The starting design was a nanobody modelled against a ketopantoate reductase C-terminal domain-containing protein from Actinomycetota, with its loops spread between the target's N-terminal tail and a largely helical surface. All structures and binding effects described here were predicted by computation, and none was measured experimentally.

Target, possibly one domain of the protein: MTSMIATPPSHAGSPRSLLVARGPSVDDVVTAASDAVAGLSLEDPRWETVGARLTAVVDATRLACGLAGSPIGPDEPVAPTMRLRDLGRLAQIIAGGRTPRDLTVPRAIEELLWSLQVAAA

Starting nanobody: QVQLVESGGGSVQAGGSLRLSCAASGQTSSINIIGWFRQAPGKEREGVAALRTSDGVAYYADSVKGRFTVSLDNAKNTVYLQMNSLKPEDTALYYCAADVKSSWFSPNPSRYDYWGQGTQVTVSA

Folding the sequences together gives this model.
């Protein structure tokens, strides 16, 4: 019977396989952020909080990819459509292959993503 | 196909402890995230804790941080929720749920593909 928990991957040459964290990729973060906000109408009052948190996720993910940060400040008084466009631009960059889709993000980005998802729930 | 069975619920006085178990069977190697949820009467189901099976990283709702701990026993395909310093407001039907598609955490119940039937926790004053 196969264990619920995957056997740690065999690591040729690495004695620290138990320390290798498998977190979300940059592609996963963009997907998760998109899914989190997909159910929000542009008039949803949650955008007051969601907007800043979405931009924080986009900004940190861009920096992790070696890109310039988000052009929008998280507290900038912009419409939700501007924040969604910012996310869409990042998605296009990742899809275009300039950054590997499977690049694993640091845990700080996971924390930002969790915070966004809570606000959008 | 994954099946989840919760156990360990019961009645306890405030300040007490309980340990819930979530035993998984079937295609358990496909499980990426185990989430714990609870639903009190008249309230929406809410996320309590989540654990990623590949690396053991866990996240907790603010209302339970420092009191609840999630852990994993690989040998038994079982995830535990240790609940300490229980309060009457922790009274709820507790569920475990499995996400087999994503490797990122979500507090949203709709992201989880498989659910147990739940186990009742009742905390009396």
């Amino acid at each position: 019977m196969t264990s619920m928990i995957a056997t740690p991957p065999s690591h040729a040459g690495s004695p620290r396989s138990l320390l290798v964290a498998r977190g979300p990729s940059v592609d996963d973060v963009v997907t998760a952020a998109s899914d989190a906000v997909a159910g929000l109408s542009l008039e949803d009052p949650r955008w007051e909080t969601v907007g800043a948190r979405l931009t924080a996720v986009v900004d940190a993910t861009r920096l992790a990819c070696g890109l310039a940060g988000s052009p929008i400040g998280p507290d900038e008084p912009v419409a939700p459509t501007m924040r969604l466009r910012d996310l869409g631009r990042l998605a296009q960059i990742i899809a275009g292959g300039r950054t590997p889709r499977d690049l694993t993000v640091p845990r700080a980005i996971e924390e930002l993503l969790w915070s966004l998802q809570v606000a959008a729930a | 196909q994954v099946q989840l069975v919760e156990s360990g619920g019961g009645s306890v006085q405030a300040g007490g402890s309980l340990r819930l178990s979530c035993a998984a069977s079937g295609q358990t190697s496909s499980i990426n995230i185990i989430g714990w949820f609870r639903q009190a009467p008249g309230k929406e189901r809410e996320g309590v804790a989540a654990l990623r099976t590949s690396d053991g990283v866990a996240y907790y709702a603010d209302s339970v941080k420092g009191r609840f701990t999630v852990s994993l026993d690989n040998a038994k395909n079982t995830v535990y929720l240790q609940m300490n310093s229980l309060k009457p407001e922790d009274t709820a039907l507790y569920y475990c749920a499995a996400d087999v598609k994503s490797s990122w955490f979500s507090p949203n119940p709709s992201r989880y593909d498989y659910w147990g039937q739940g186990t009742q926790v009742t905390v009396s004053a």

With each chain numbered sequentially, binder A24, T28, I31, I34 and N77, from CDR1 and the framework, gathered around target M4. In CDR2, R52 formed a salt bridge with target E110, V57 rested on target R107, and Y59 lay against target E111 and W114. In CDR3, W104 met target P24, D28 and A32, while F105 and P107 leaned on the target helix bearing W114. This design was the first reference, the running best on which each trial was built and against which it was judged.

Trial 1 combined S29->P in CDR1 with S106->D in CDR3 and came out far behind in the prediction. Both serines had made only glancing contacts, S29 with the target's tail and S106 with target W114 and Q117. The variant could not be placed reliably, and such light contacts did not explain why, although proline may have constrained the loop or aspartate brought an unwelcome charge.

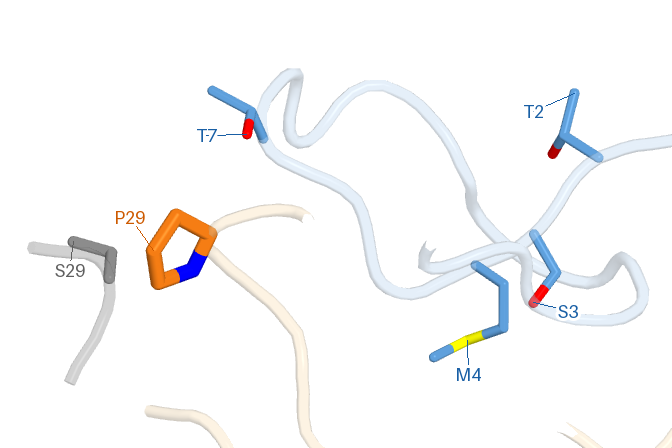
S29->P near target T2, S3 and M4, with the old side chain in gray, the new one in orange and target residues in blue. The close-ups each come from a single predicted structure, whose polar contacts are dashed; some don't hold up in repeat predictions, and the text doesn't count them.

In trial 2, R52->Y, S103->P and P107->L were predicted to be severely damaging. Binder R52 had bonded to target E110 and the R22 backbone, S103 had skimmed target G23 and E110, and P107 had fitted against target W114, Q117 and V118. No dependable complex emerged, perhaps because removing one proline and adding another reshaped CDR3.

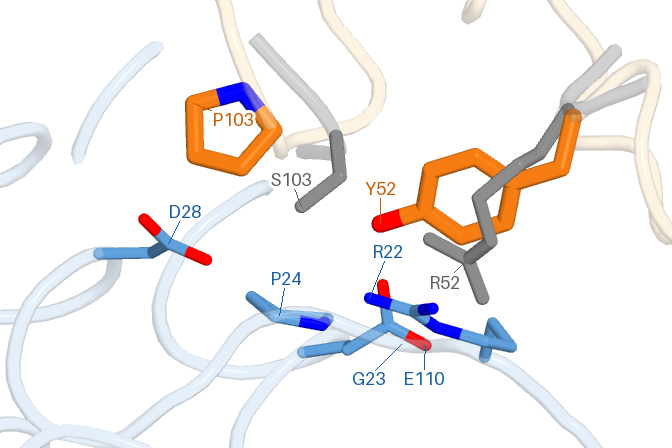
R52->Y and S103->P, overlaid on the earlier design's pose, near target R22, G23 and E110.

Trial 3 introduced S29->G, S54->V and F105->M, and the variant was far superior by the score. Binder G29 only brushed target S3, and position 54 in CDR2 exchanged a faint contact with target R22 for one with I5. Like the phenylalanine, M105 lay on target W114 and bonded through its backbone to Q117, so neither contact required a ring.

Elsewhere, binder Y59 gained a hydrogen bond to target E110 and R52 settled against target R22, while T28 lost its bond to the target S3 backbone. The benefit may have come from this broader adjustment, though no single substitution could be credited. All three were carried forward in the new reference.

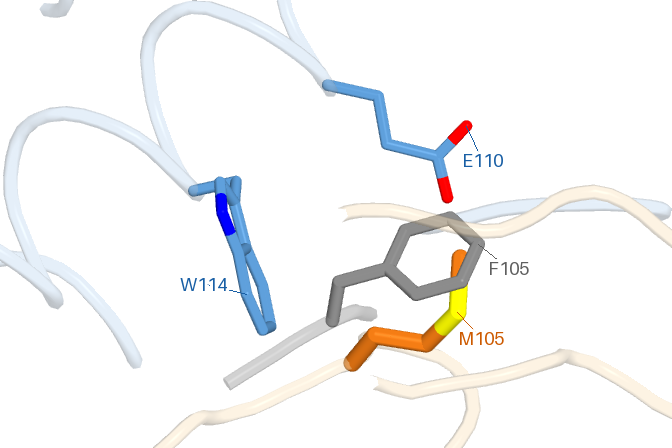
F105->M beside target E110 and W114.

With R52->Y, S106->L and P107->H, trial 4 fell far behind in the prediction. Tyrosine could not reproduce the salt bridge from binder R52 to target E110, nor could a leucine side chain hydrogen-bond to target Q117, as S106 did in the reference. The proline on the target helix was also gone. With no reliable pose, these possible causes could not be separated.

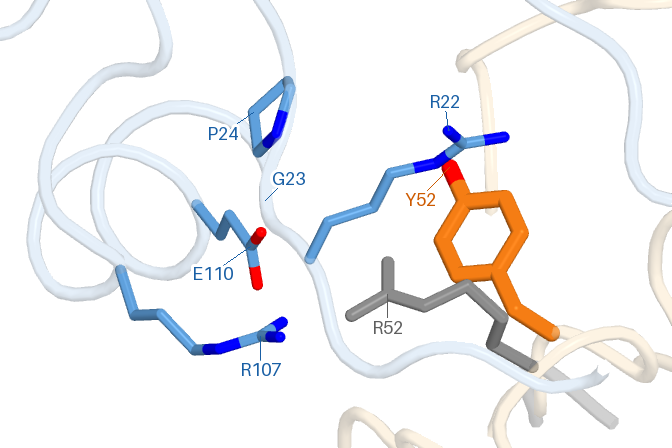
R52->Y near target R22, R107 and E110.

The substitutions of trial 5, I31->M, D55->W and W104->L, were predicted to be highly damaging. Binder I31 had rested on target M4, D55 had grazed target R22, and W104 had spanned target P24, D28, A32 and L113. The variant's placement was uncertain. Leucine probably covered less of that patch than the broad indole, while the new tryptophan may have crowded CDR2.

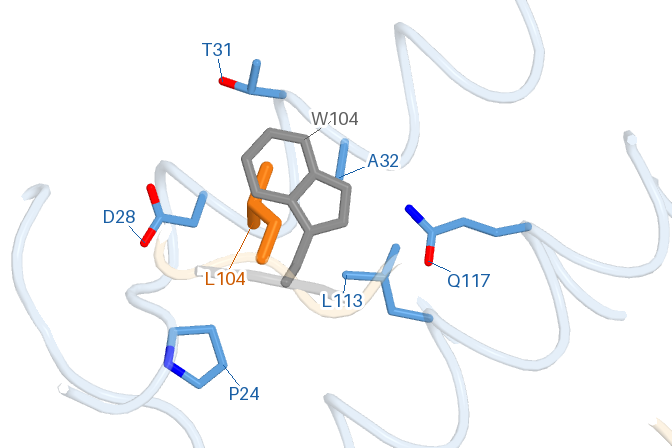
W104->L among target P24, D28, A32 and L113.

Trial 6 brought together T28->R, W104->S and P107->I and was greatly inferior by the score. Binder T28 had been only loosely in touch with target S3 and M4, whereas W104 and P107 had supplied much of the CDR3 packing. No convincing pose was found, plausibly because a small polar serine and a branched isoleucine could not stand in for those rings.

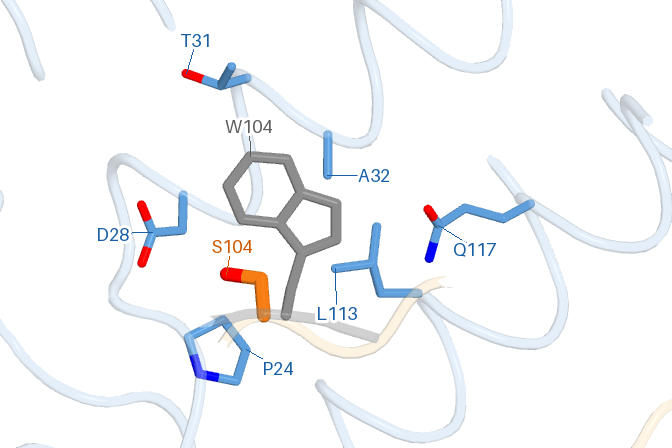
W104->S, overlaid on the earlier design's pose, among target P24, D28, A32 and L113.

For trial 7, G29->K was paired with S106->L, and the prediction put the variant far behind. Binder G29 had lain at the edge of target S3, and S106 had hydrogen-bonded to target Q117. The new contacts could not be established, but both substitutions put long side chains where very small ones had been, and leucine also removed a hydroxyl.

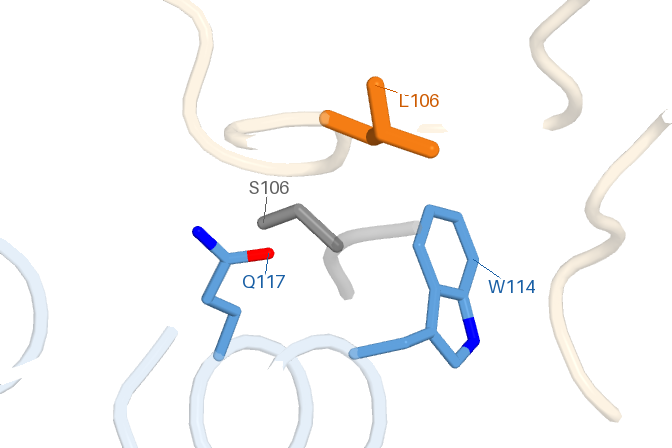
S106->L beside target W114 and Q117.

Trial 8 tested D55->N with S106->I, which proved far inferior by the score and yielded no trustworthy complex. Asparagine preserved the size of binder D55, which had scarcely reached target R22, but removed its charge. Isoleucine replaced the serine bonded to target Q117. The recurring losses suggested that binder position 106 suited a small polar residue, although it had never been changed alone.

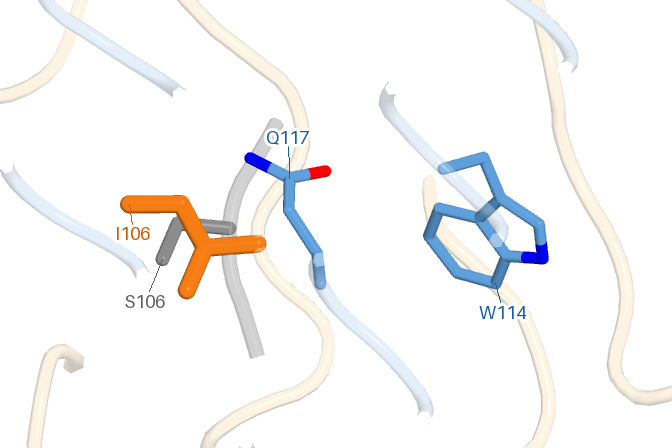
S106->I beside target W114 and Q117.

In trial 9, Y59->D, S103->T and P107->G were predicted to do severe damage. Binder Y59 had lain across target E110, E111 and W114, and S103 had hydrogen-bonded to target D28. The binding arrangement was left unresolved. Aspartate may have been repelled by the two target glutamates, and glycine offered neither the packing surface nor the rigidity of proline.

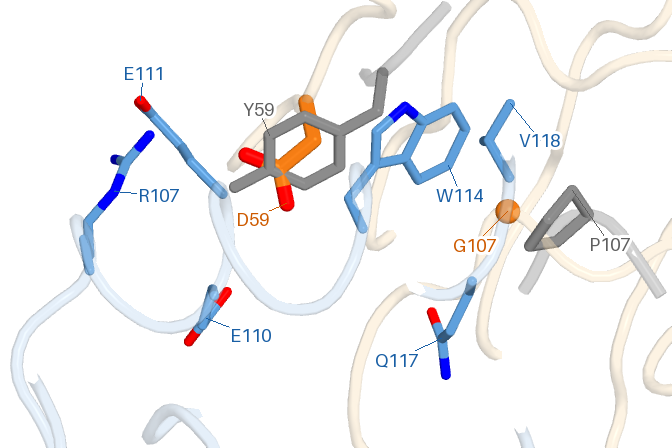
Y59->D and P107->G near target E110, E111, W114, Q117 and V118.

Trial 10, comprising A50->W, R52->L and S103->M, finished far behind in the prediction, without a credible pose. The small binder A50 in CDR2 had already been touching target W114, so tryptophan may have had no room there. The other substitutions removed the polar groups with which binder R52 and S103 could engage target E110 and D28.

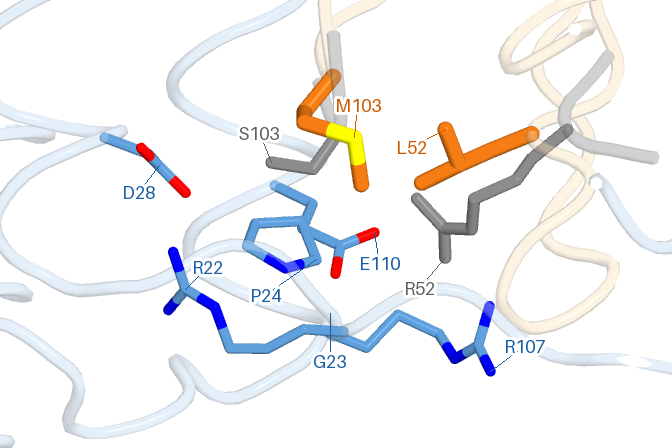
R52->L and S103->M near target R22, D28 and E110.

V57->S and W104->F made up trial 11, which was much inferior by the score. Serine offered less nonpolar surface than binder V57 had laid against target R107, and phenylalanine was smaller than the indole that had reached across target P24, D28, A32 and L113. No pose could be trusted. An aromatic ring alone may have been insufficient at 104, though the lost valine could also have been responsible.

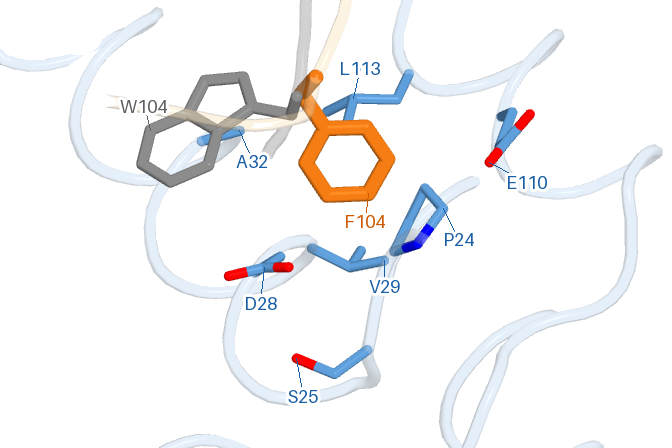
W104->F among target P24, D28, A32 and L113.

Trial 12 joined T28->V to P107->Y and was predicted to be strongly damaging. Binder V28 sat more closely on target S3 and M4 than threonine had. Y107 kept the proline's partners, reached target A121 and added a backbone hydrogen bond to target Q117, while binder T53 gained contact with target M4. However, binder R52 lost its packing and hydrogen bond with target R22, and S106 lost its bond to target Q117. The added bulk seemed to gain local contacts at the expense of the surrounding fit.

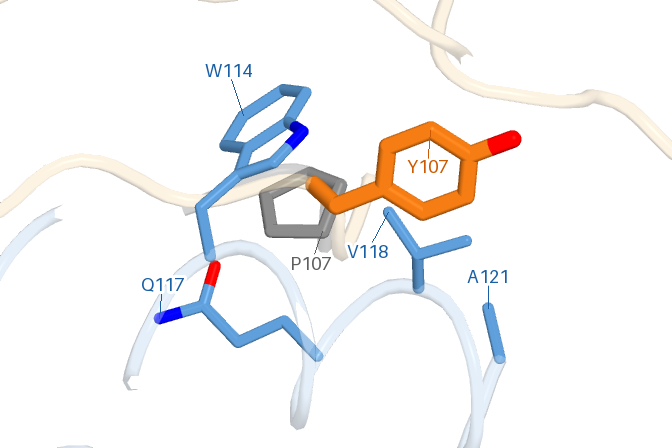
P107->Y beside target W114, Q117, V118 and A121.

Trial 13 combined R52->S with S103->L and came out ahead in the prediction. Binder S52 made no persistent target contact, giving up the salt bridge to target E110 but also removing a positive charge close to target R107. L103 rested on target R22, formerly the arginine's partner, where S103 had bonded to target D28.

Around them, binder D55 formed a salt bridge with target R107, and W104 gained packing on target G23 and a hydrogen bond to D28, although M105 lost its backbone bond to target Q117. Relief of repulsion, with leucine covering the vacated surface, could explain why this replacement of R52 fared differently from earlier ones, which had also carried other substitutions. The pair was carried forward in the new reference.

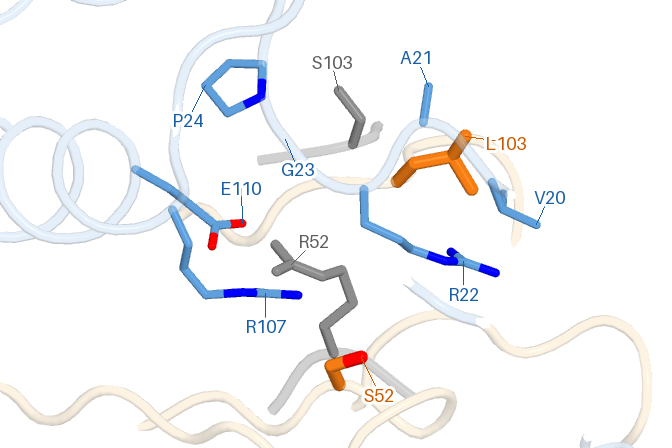
S103->L and R52->S near target R22, R107 and E110.

In trial 14, G29->Y and P107->V left the design far inferior by the score. In the reference, binder G29 shared a backbone-to-backbone hydrogen bond with target S3, and P107 still lay on target W114, Q117 and V118. The variant had no well-defined placement. Because glycine and proline have unusual backbone preferences, either substitution could have altered its loop.

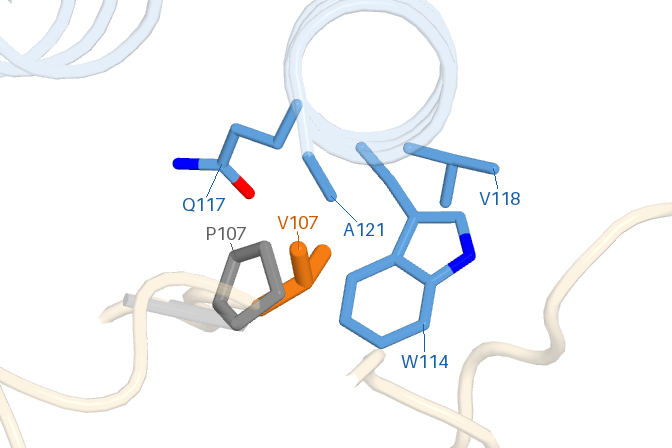
P107->V beside target W114, Q117 and V118.

Y59->R and P107->N, tested in trial 15, were predicted to be very damaging. Both removed rings that had rested on target W114, and binder Y59 had also hydrogen-bonded to target E110. Arginine might have seemed a match for the nearby target glutamates, but no reliable complex resulted, suggesting that charge could not make up for the combined loss of packing.

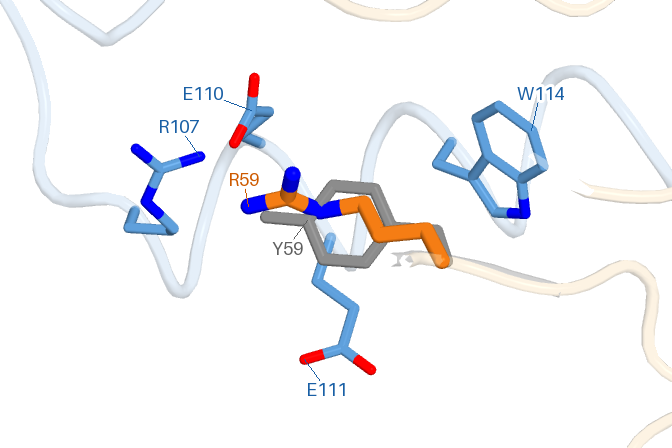
Y59->R, overlaid on the earlier design's pose, near target R107, E110, E111 and W114.

Trial 16 applied I34->L, L103->I and P107->V and ended far behind in the prediction. Binder I34 had contacted target M4, L103 target R22, and P107 the helix around target W114. All three positions stayed nonpolar, yet the pose became uncertain, which suggested that shape mattered beyond hydrophobicity at one or more of them.

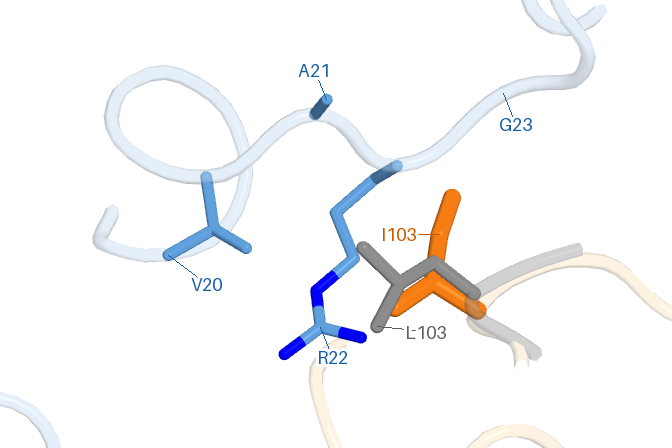
L103->I, overlaid on the earlier design's pose, near target A21, R22 and G23.

In trial 17, G29->T and V54->L were predicted to be tolerated, leaving the design about level with the reference. Binder T29 merely brushed target S3, without the glycine's backbone bond, and T28 lost its packing on target M4. L54 lay against target R16, whereas valine had met R22. These shifts may have been minor or may have offset each other, and the reference was retained.

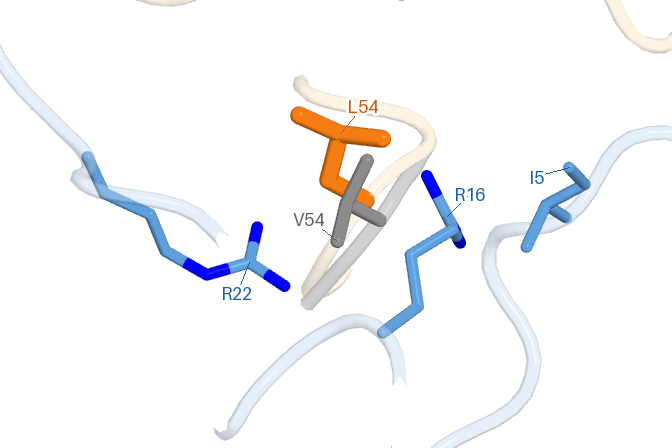
V54->L near target I5, R16 and R22.

The best design overall was therefore that of trial 13, which carried S29->G, R52->S, S54->V, S103->L and F105->M. It was far superior to the start by the score, and its interface was predicted with confidence.

Final nanobody: QVQLVESGGGSVQAGGSLRLSCAASGQTGSINIIGWFRQAPGKEREGVAALSTVDGVAYYADSVKGRFTVSLDNAKNTVYLQMNSLKPEDTALYYCAADVKSLWMSPNPSRYDYWGQGTQVTVSA

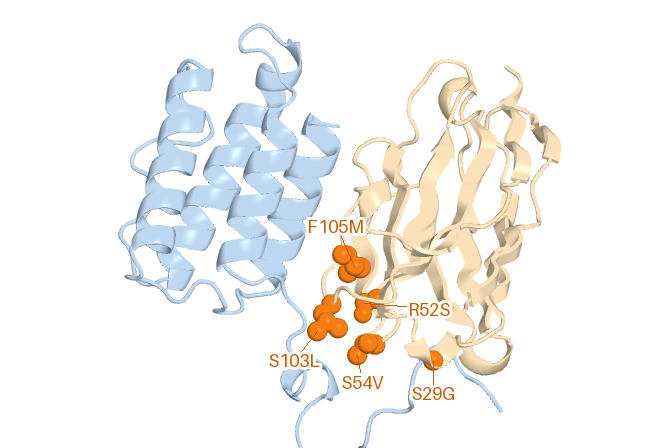
The whole final complex, with the target in pale blue, the binder in pale orange and side chains that differ from the start as orange spheres.

The predictions favored a binder that covered the target helix around W114 with a small A50, an aromatic Y59 able to hydrogen-bond to target E110, a small polar S106 bonded to target Q117, and a compact, rigid P107. Alongside these, binder W104 provided both a broad surface for target G23, P24 and L113 and a hydrogen bond to target D28. At the tail, binder A24, T28, I31, I34, L72 and V79 gave target M4 largely nonpolar surroundings, with hydrogen bonds to the tail from G29, N74 and N77. Near the target's arginines, the favored arrangement was neutral or acidic: binder S52 with nonpolar V54 and L103 by target R22, and binder D55 and D62 paired with target R107 and R53, respectively.

The predictions disfavored variants that shrank binder W104, put a charge at 59, enlarged 50 or 106, or replaced P107, whereas positions 29, 54 and 105 accepted some variation. Since every trial changed several residues, these preferences remained inferences. Together they pointed to preserving the binder's rings and small side chains against the target helices, and to meeting the target's arginines with nonpolar packing or opposite charge.